# Edits to a minibinder against sulfurtransferase TusB

The target was the sulfurtransferase TusB from Gammaproteobacteria.

Target sequence: MLYIINKSHTDNLALSKCLQTASATDVVLLIEHAVYAALELSQSPLTAMAGSAVTVYALSPDMQARGVQQAACLDFIQYVDYAGFVELVAANQPIRSCF

Starting binder sequence: SRSEMEQRPFLHHVAQLLKTAKKKGIKLEQFEGFAISFMGSFLSRHPHLLDLNEKLIGEQDVSPGVRKMMLKAFEKVRKEILAQ

Predicted complex (target, then binder):
């Protein structure tokens, strides 16, 4: 399953709620304002995912638009552009939007 | 409005994903579920933006095939919302 989150972890509980559902074969993608949850110092629910088998991606165009630097992110966060986004959607059916 | 401002970047993500899929030679039908989920999650919370959503799809700088997929997904979302 691919979980897509678009809200900052400070705006609602969508990220934390979807993380409770995700399993080892699932993938999480952060887009739009949700990319702020990748920041190490943001106190996000993603802090608990260190060492987890759940793979977390952030959409790099949305990071760039918001000045979110990869060096400031949790070290297990992976990054995709739109080509990588396409690959994630194609490989990780079904899709769940956690908005 | 703030909801209207959020709608343009949102549709941009759908358009860019479908354009990228087409460029890579991947069938656009694989992304119908994504487009439905994406638009549905937004529009169910903002049903007053249904007509604007159709207009904004028409404004995207995309090929006829990509636009057709976006409209196909939108029509399914619209039917579901209006049936409620």
């Amino acid at each position: 399953m691919l979980y897509i989150i678009n809200k900052s972890h400070t705006d609602n509980l969508a990220l934390s709620k979807c993380l409770q559902t995700a399993s080892a074969t699932d993938v999480v993608l952060l887009i739009e304002h949700a990319v702020y949850a990748a920041l190490e110092l943001s106190q996000s629910p993603l802090t608990a995912m260190a060492g987890s088998a759940v793979t977390v991606y952030a959409l790099s165009p949305d990071m760039q638009a918001r000045g979110v630097q990869q060096a400031a992110c949790l070290d297990f966060i992976q990054y995709v552009d739109y080509a990588g986004f396409v690959e994630l959607v194609a490989a990780n059916q079904p899709i769940r939007s956690c908005f | 409005s703030r909801s209207e401002m959020e709608q343009r970047p949102f549709l941009h993500h759908v358009a860019q994903l479908l354009k990228t899929a087409k460029k890579k030679g991947i069938k656009l039908e694989q992304f119908e579920g994504f487009a439905i989920s994406f638009m549905g999650s937004f529009l169910s919370r903002h049903p007053h933006l249904l007509d604007l959503n159709e207009k904004l799809i028409g404004e995207q700088d995309v090929s006829p095939g990509v636009r057709k997929m976006m409209l196909k997904a939108f029509e399914k979302v619209r039917k579901e919302i209006l049936a409620q």

All structures and effects on binding described here came from computational prediction, and none was measured in a laboratory.

## A21→F

The first mutant, A21→F in binder helix 1, was computed to be strongly unfavorable relative to its parent, the starting design. The alanine had rested against target V86, and with phenylalanine the binder could not be placed reliably. A site suited to a methyl group probably had no room for a ring.

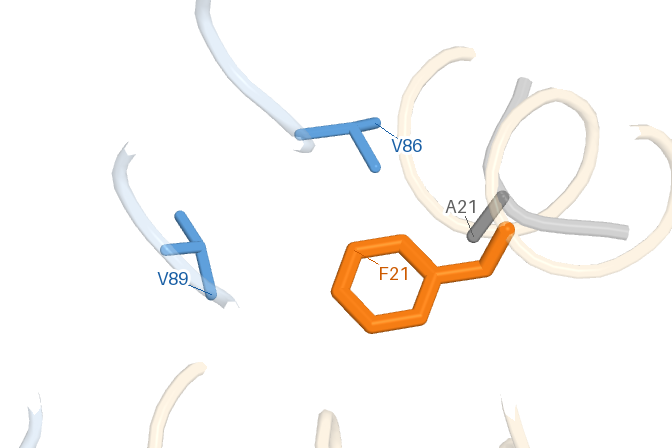
A21→F near target V86 and V89, with the old side chain in gray, the new one in orange and target residues in blue. Throughout, dashed lines are the polar contacts of just the one model drawn; some don't hold up in repeat predictions, and the text doesn't count them.

## F38→Q

F38→Q, in binder helix 2, was computed to be unfavorable and was dropped. The phenylalanine had lain against target I4, I31 and F99, whereas the mutant's position on the target was uncertain. A polar amide would plausibly lose its water in this hydrophobic patch without finding enough replacement hydrogen bonds.

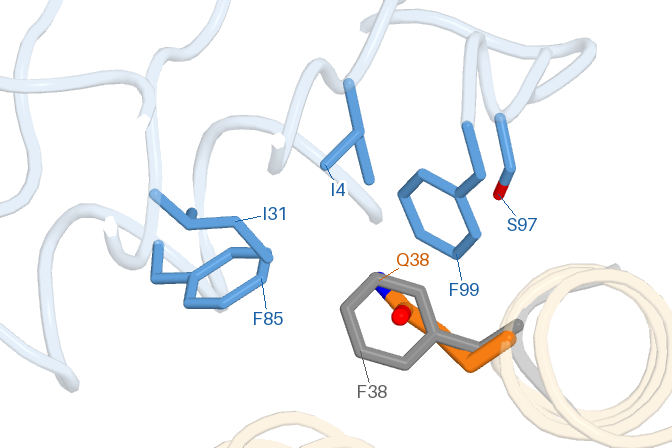
F38→Q, overlaid on the parent's pose, with target I4, I31, F85, S97 and F99.

## F10→Y

In helix 1, F10→Y was computed to be favorable, and this mutant became the parent. The old ring had contacted target F99, while the tyrosine only grazed target E32. Binder H13 also stopped packing against target D62. A hydroxyl may suit the polar surroundings of the glutamate, but the contacts did not explain the gain.

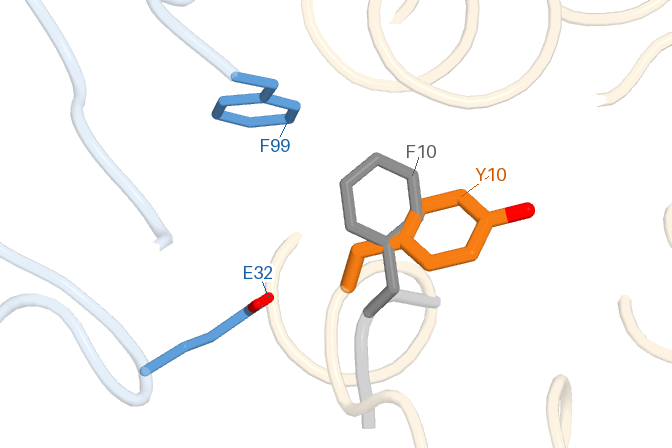
F10→Y beside target E32 and F99.

## I26→Y + S41→A

The pair I26→Y + S41→A was computed to be strongly favorable, and both edits were carried forward. In the loop between binder helices 1 and 2, isoleucine had scarcely reached target V86. Tyrosine covered target V86, E87 and A90 and hydrogen-bonded to E87, a natural fit for a long aromatic side chain with a polar tip.

In helix 2, alanine gave up the serine's hydrogen bond to the backbone of target S97 but sat against both S97 and F99. Binder T20 and K24 also gained packing. Because the edits arrived together, this mutant could not divide the credit.

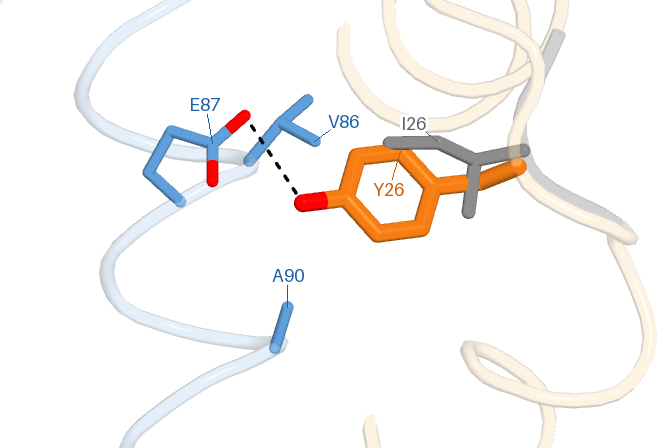
I26→Y with target V86, E87 and A90.

## L17→P + T20→D

Two helix 1 edits, L17→P + T20→D, were together computed to be unfavorable, so the parent stayed. Proline kept the leucine's contact with target F85 but exchanged V86 for Y82. Aspartate only brushed target Y82, A83 and V86, where threonine had nestled. New contacts from binder H12 and F42 evidently did not compensate. Proline may have strained the helix, or the carboxylate may have suited this largely nonpolar surface poorly.

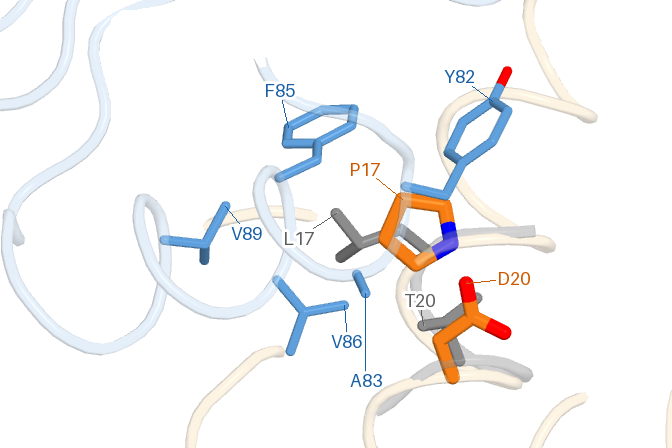
L17→P + T20→D facing target Y82, A83, F85, V86 and V89.

## F38→M

The parent next received F38→M, which was computed to be favorable and was kept. Methionine retained target I4 and F99, lost I31 and F85, and formed a hydrogen bond from its backbone to target S97. Elsewhere, binder E6 gained a salt bridge with target K7. Taken with the glutamine mutant, this suggested that the site preferred a hydrophobic side chain, and that a flexible one fitted more easily than a rigid ring.

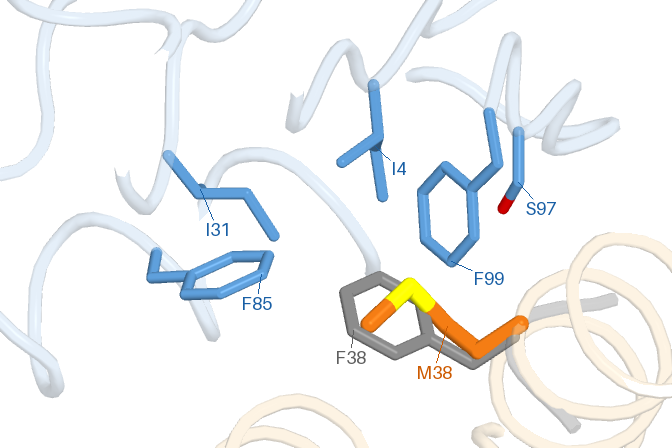
F38→M among target I4, I31, F85, S97 and F99.

## Y26→S

In the binder loop, Y26→S was computed to be strongly unfavorable, and tyrosine stayed. Serine made only glancing contact with target V86, losing the packing on E87 and A90 and the hydrogen bond to E87. The salt bridge from binder E6 and a backbone hydrogen bond from binder Q30 to target Q93 also vanished, while binder F34 shifted from target V89 toward I31 and F99. This single edit suggested that the tyrosine helped hold the wider interface in place.

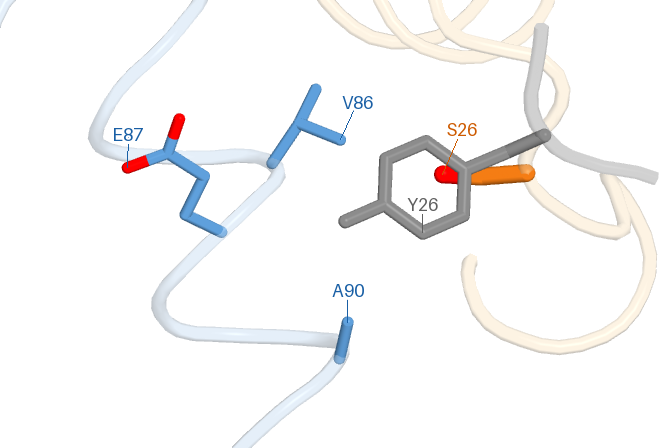
Y26→S next to target V86, E87 and A90.

## M69→L

M69→L, in binder helix 4, was computed to be neutral and was not retained. Neither side chain made lasting contact with the target, so exchanging one hydrophobic residue for another presumably mattered little to the interface.

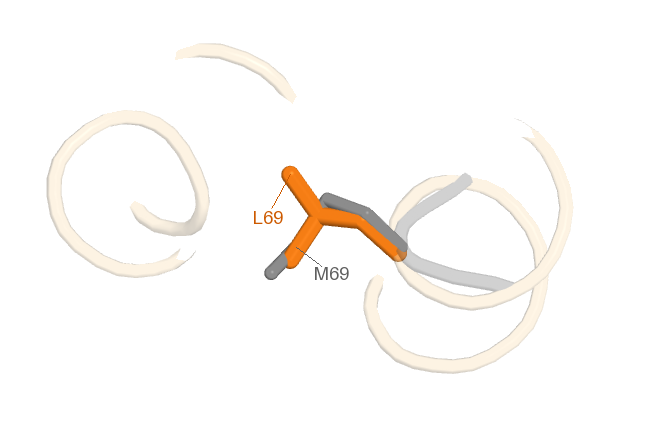
M69→L, with no target residue near enough to be drawn.

## L17→K + F34→I

Combining L17→K + F34→I gave a mutant computed to be strongly unfavorable, and it was discarded. In the parent, L17 had contacted target F85 and V86, while F34 in helix 2 had met target I4, F85, V89 and I95. No dependable binding arrangement was predicted for the mutant. Burying a charged lysine could have been costly, as could replacing a broad ring with a short, branched side chain.

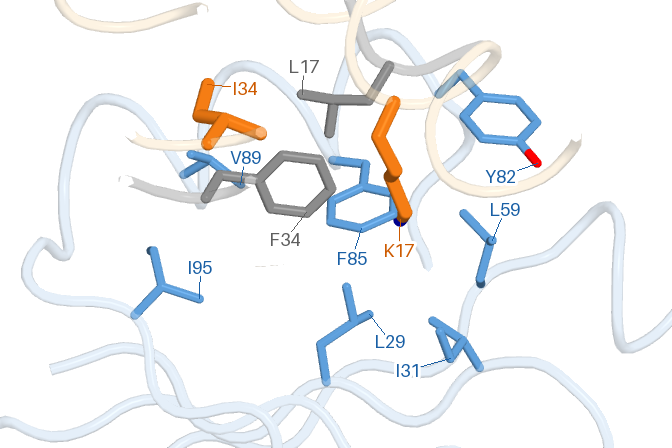
L17→K + F34→I, overlaid on the parent's pose, with target residues including Y82, F85, V89 and I95.

## Y10→M + L17→V

In helix 1, Y10→M + L17→V was computed to be favorable and supplied the next parent. Methionine lightly touched target E32, as tyrosine had, and also F99. Valine kept target F85 but no longer reached V86, and binder T20 lost its packing against target Y82. Smaller nonpolar side chains may have let the helix settle more comfortably, but the contacts offered no clear reason, and neither edit was tested alone.

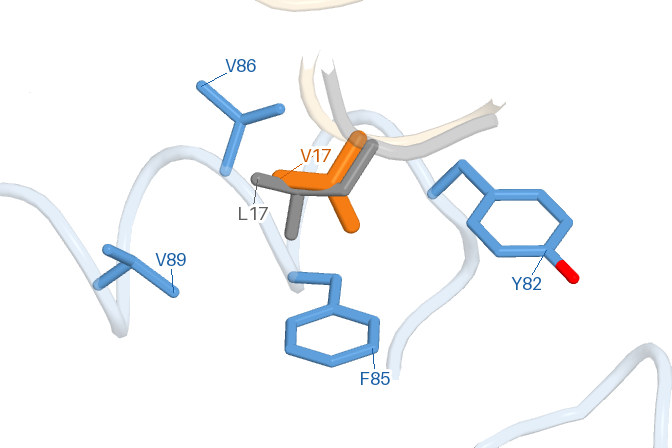
L17→V opposite target Y82, F85, V86 and V89.

## K24→I

The effect of K24→I, near the end of helix 1, was computed to be neutral, so lysine remained. Isoleucine preserved contact with target A83 and V86 but lost E87, including the salt bridge. Binder V17 and T20 both gained packing against target Y82, which may have offset the missing charge pair.

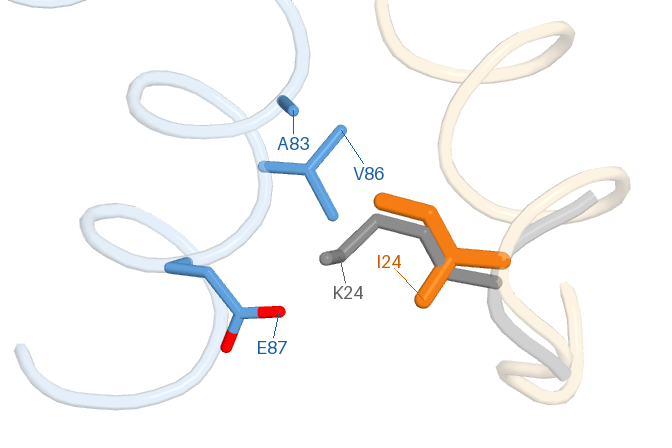
K24→I alongside target A83, V86 and E87.

## F31→Y

F31→Y in helix 2 was computed to make little difference and was not adopted. Both rings lay against target V86 and V89, and tyrosine added a hydrogen bond to the V86 backbone. That bond may only have repaid the cost of taking the hydroxyl out of water.

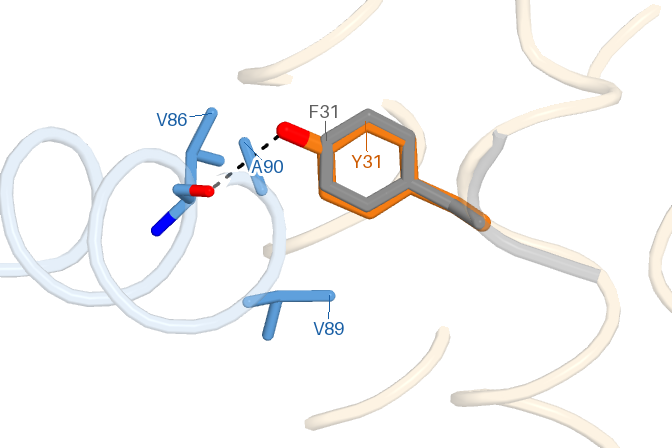
F31→Y with target V86, V89 and A90.

## R45→K + G58→R

Together, R45→K + G58→R were computed to be neutral, leaving the parent unchanged. In helix 2, lysine reproduced the arginine's packing against target F99 and its hydrogen bond to that residue's backbone. Binder position 58, in helix 3, had no persistent target contact as either glycine or arginine.

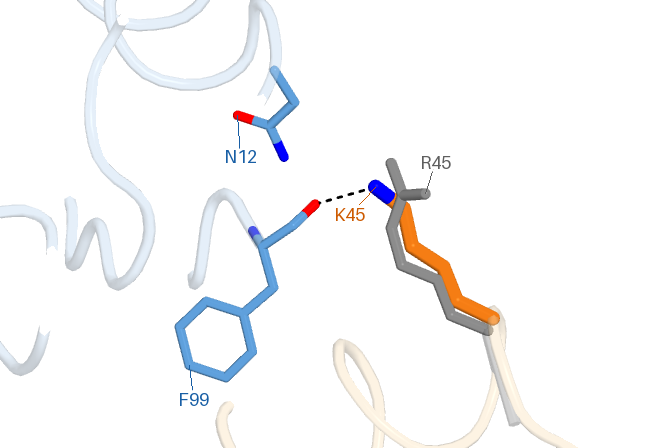
R45→K near target N12 and F99.

## F34→I + S37→V

The helix 2 pair F34→I + S37→V was computed to be strongly unfavorable and was set aside. Isoleucine kept target I4, V89 and I95 but lost F85. Serine had made hydrogen bonds with target I95 and S97, including their backbones, whereas valine merely rested against I95, R96 and S97. Binder Q30, M38 and A41 lost contacts too.

A hydroxyl can pair with the exposed backbone of a strand, which a valine side chain cannot do. Still, F34→I appeared in both this mutant and the unfavorable L17→K pair, so the loss could not be assigned to valine alone.

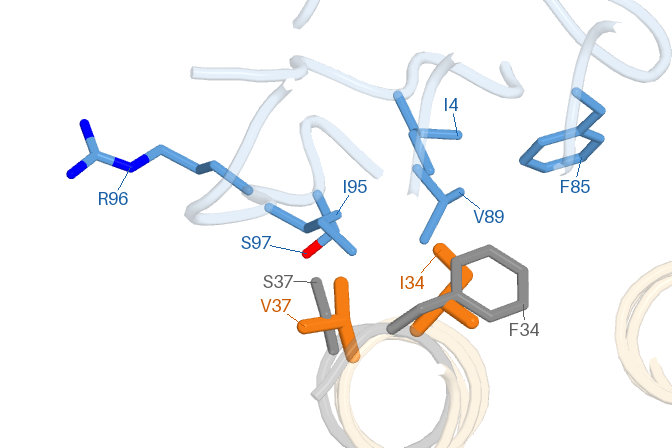
F34→I + S37→V against target I4, F85, V89, I95, R96 and S97.

## R45→K

On its own, R45→K was also computed to be neutral, and arginine was kept. The packing and backbone hydrogen bond at target F99 again survived, suggesting that either long, positively charged side chain could serve.

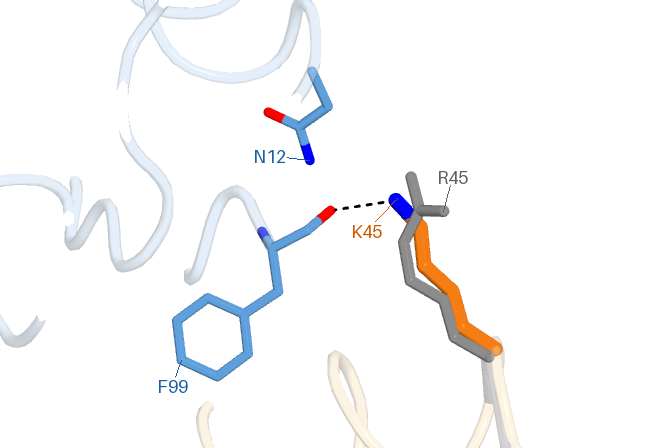
R45→K beside target N12 and F99.

## F34→M

With F34→M, the change was computed to be negligible, and phenylalanine stayed. Of the ring's target partners I4, F85, V89 and I95, methionine held only V89, while binder M38 gained a backbone hydrogen bond to target S97. An aromatic ring therefore seemed dispensable here. Unbranched methionine may suit the helix better than isoleucine, although isoleucine was never tried alone.

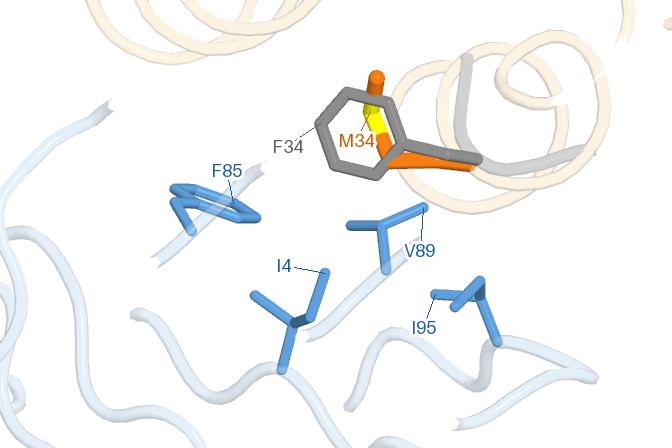
F34→M among target I4, F85, V89 and I95.

## The resulting design and what TusB wants

The best design overall was the parent produced by Y10→M + L17→V. Relative to the start it carried F10→M + L17→V + I26→Y + F38→M + S41→A, a combination computed to be strongly favorable, with a confidently predicted interface.

Final binder sequence: SRSEMEQRPMLHHVAQVLKTAKKKGYKLEQFEGFAISMMGAFLSRHPHLLDLNEKLIGEQDVSPGVRKMMLKAFEKVRKEILAQ

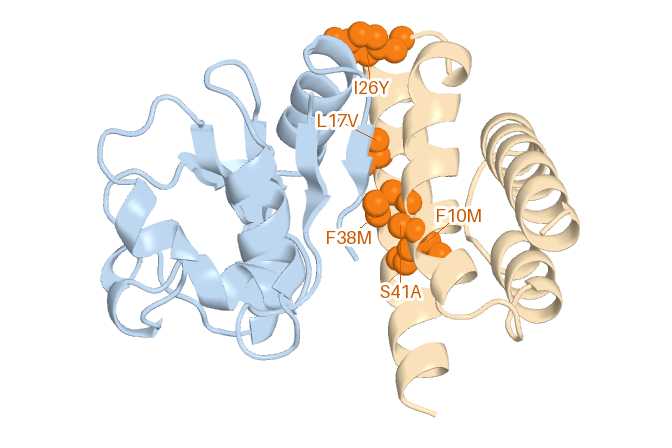
The whole final complex, with the target in pale blue, the binder in pale orange and side chains that differ from the start as orange spheres.

The predictions favored a binder that covered two neighboring target surfaces. Against the target helix running through Y82, F85, V86 and A90, they favored nonpolar binder residues: valine at 17, a small alanine at 21, either phenylalanine or tyrosine at 31, and phenylalanine or methionine at 34. Tyrosine at binder position 26 stood out, combining broad packing with a hydrogen bond to target E87.

Along target I95 to F99, the favored binder offered serine at 37 for hydrogen bonding, flexible hydrophobic methionine at 38, alanine at 41, and arginine or lysine at 45. The choices at 17, 37 and 41 rested on paired edits and were less certain.

The predictions argued against a bulky ring at binder position 21, a small polar residue at 26 and an amide at 38. More tentatively, they disfavored proline or lysine at 17, aspartate at 20, and β-branched side chains at 34 and 37.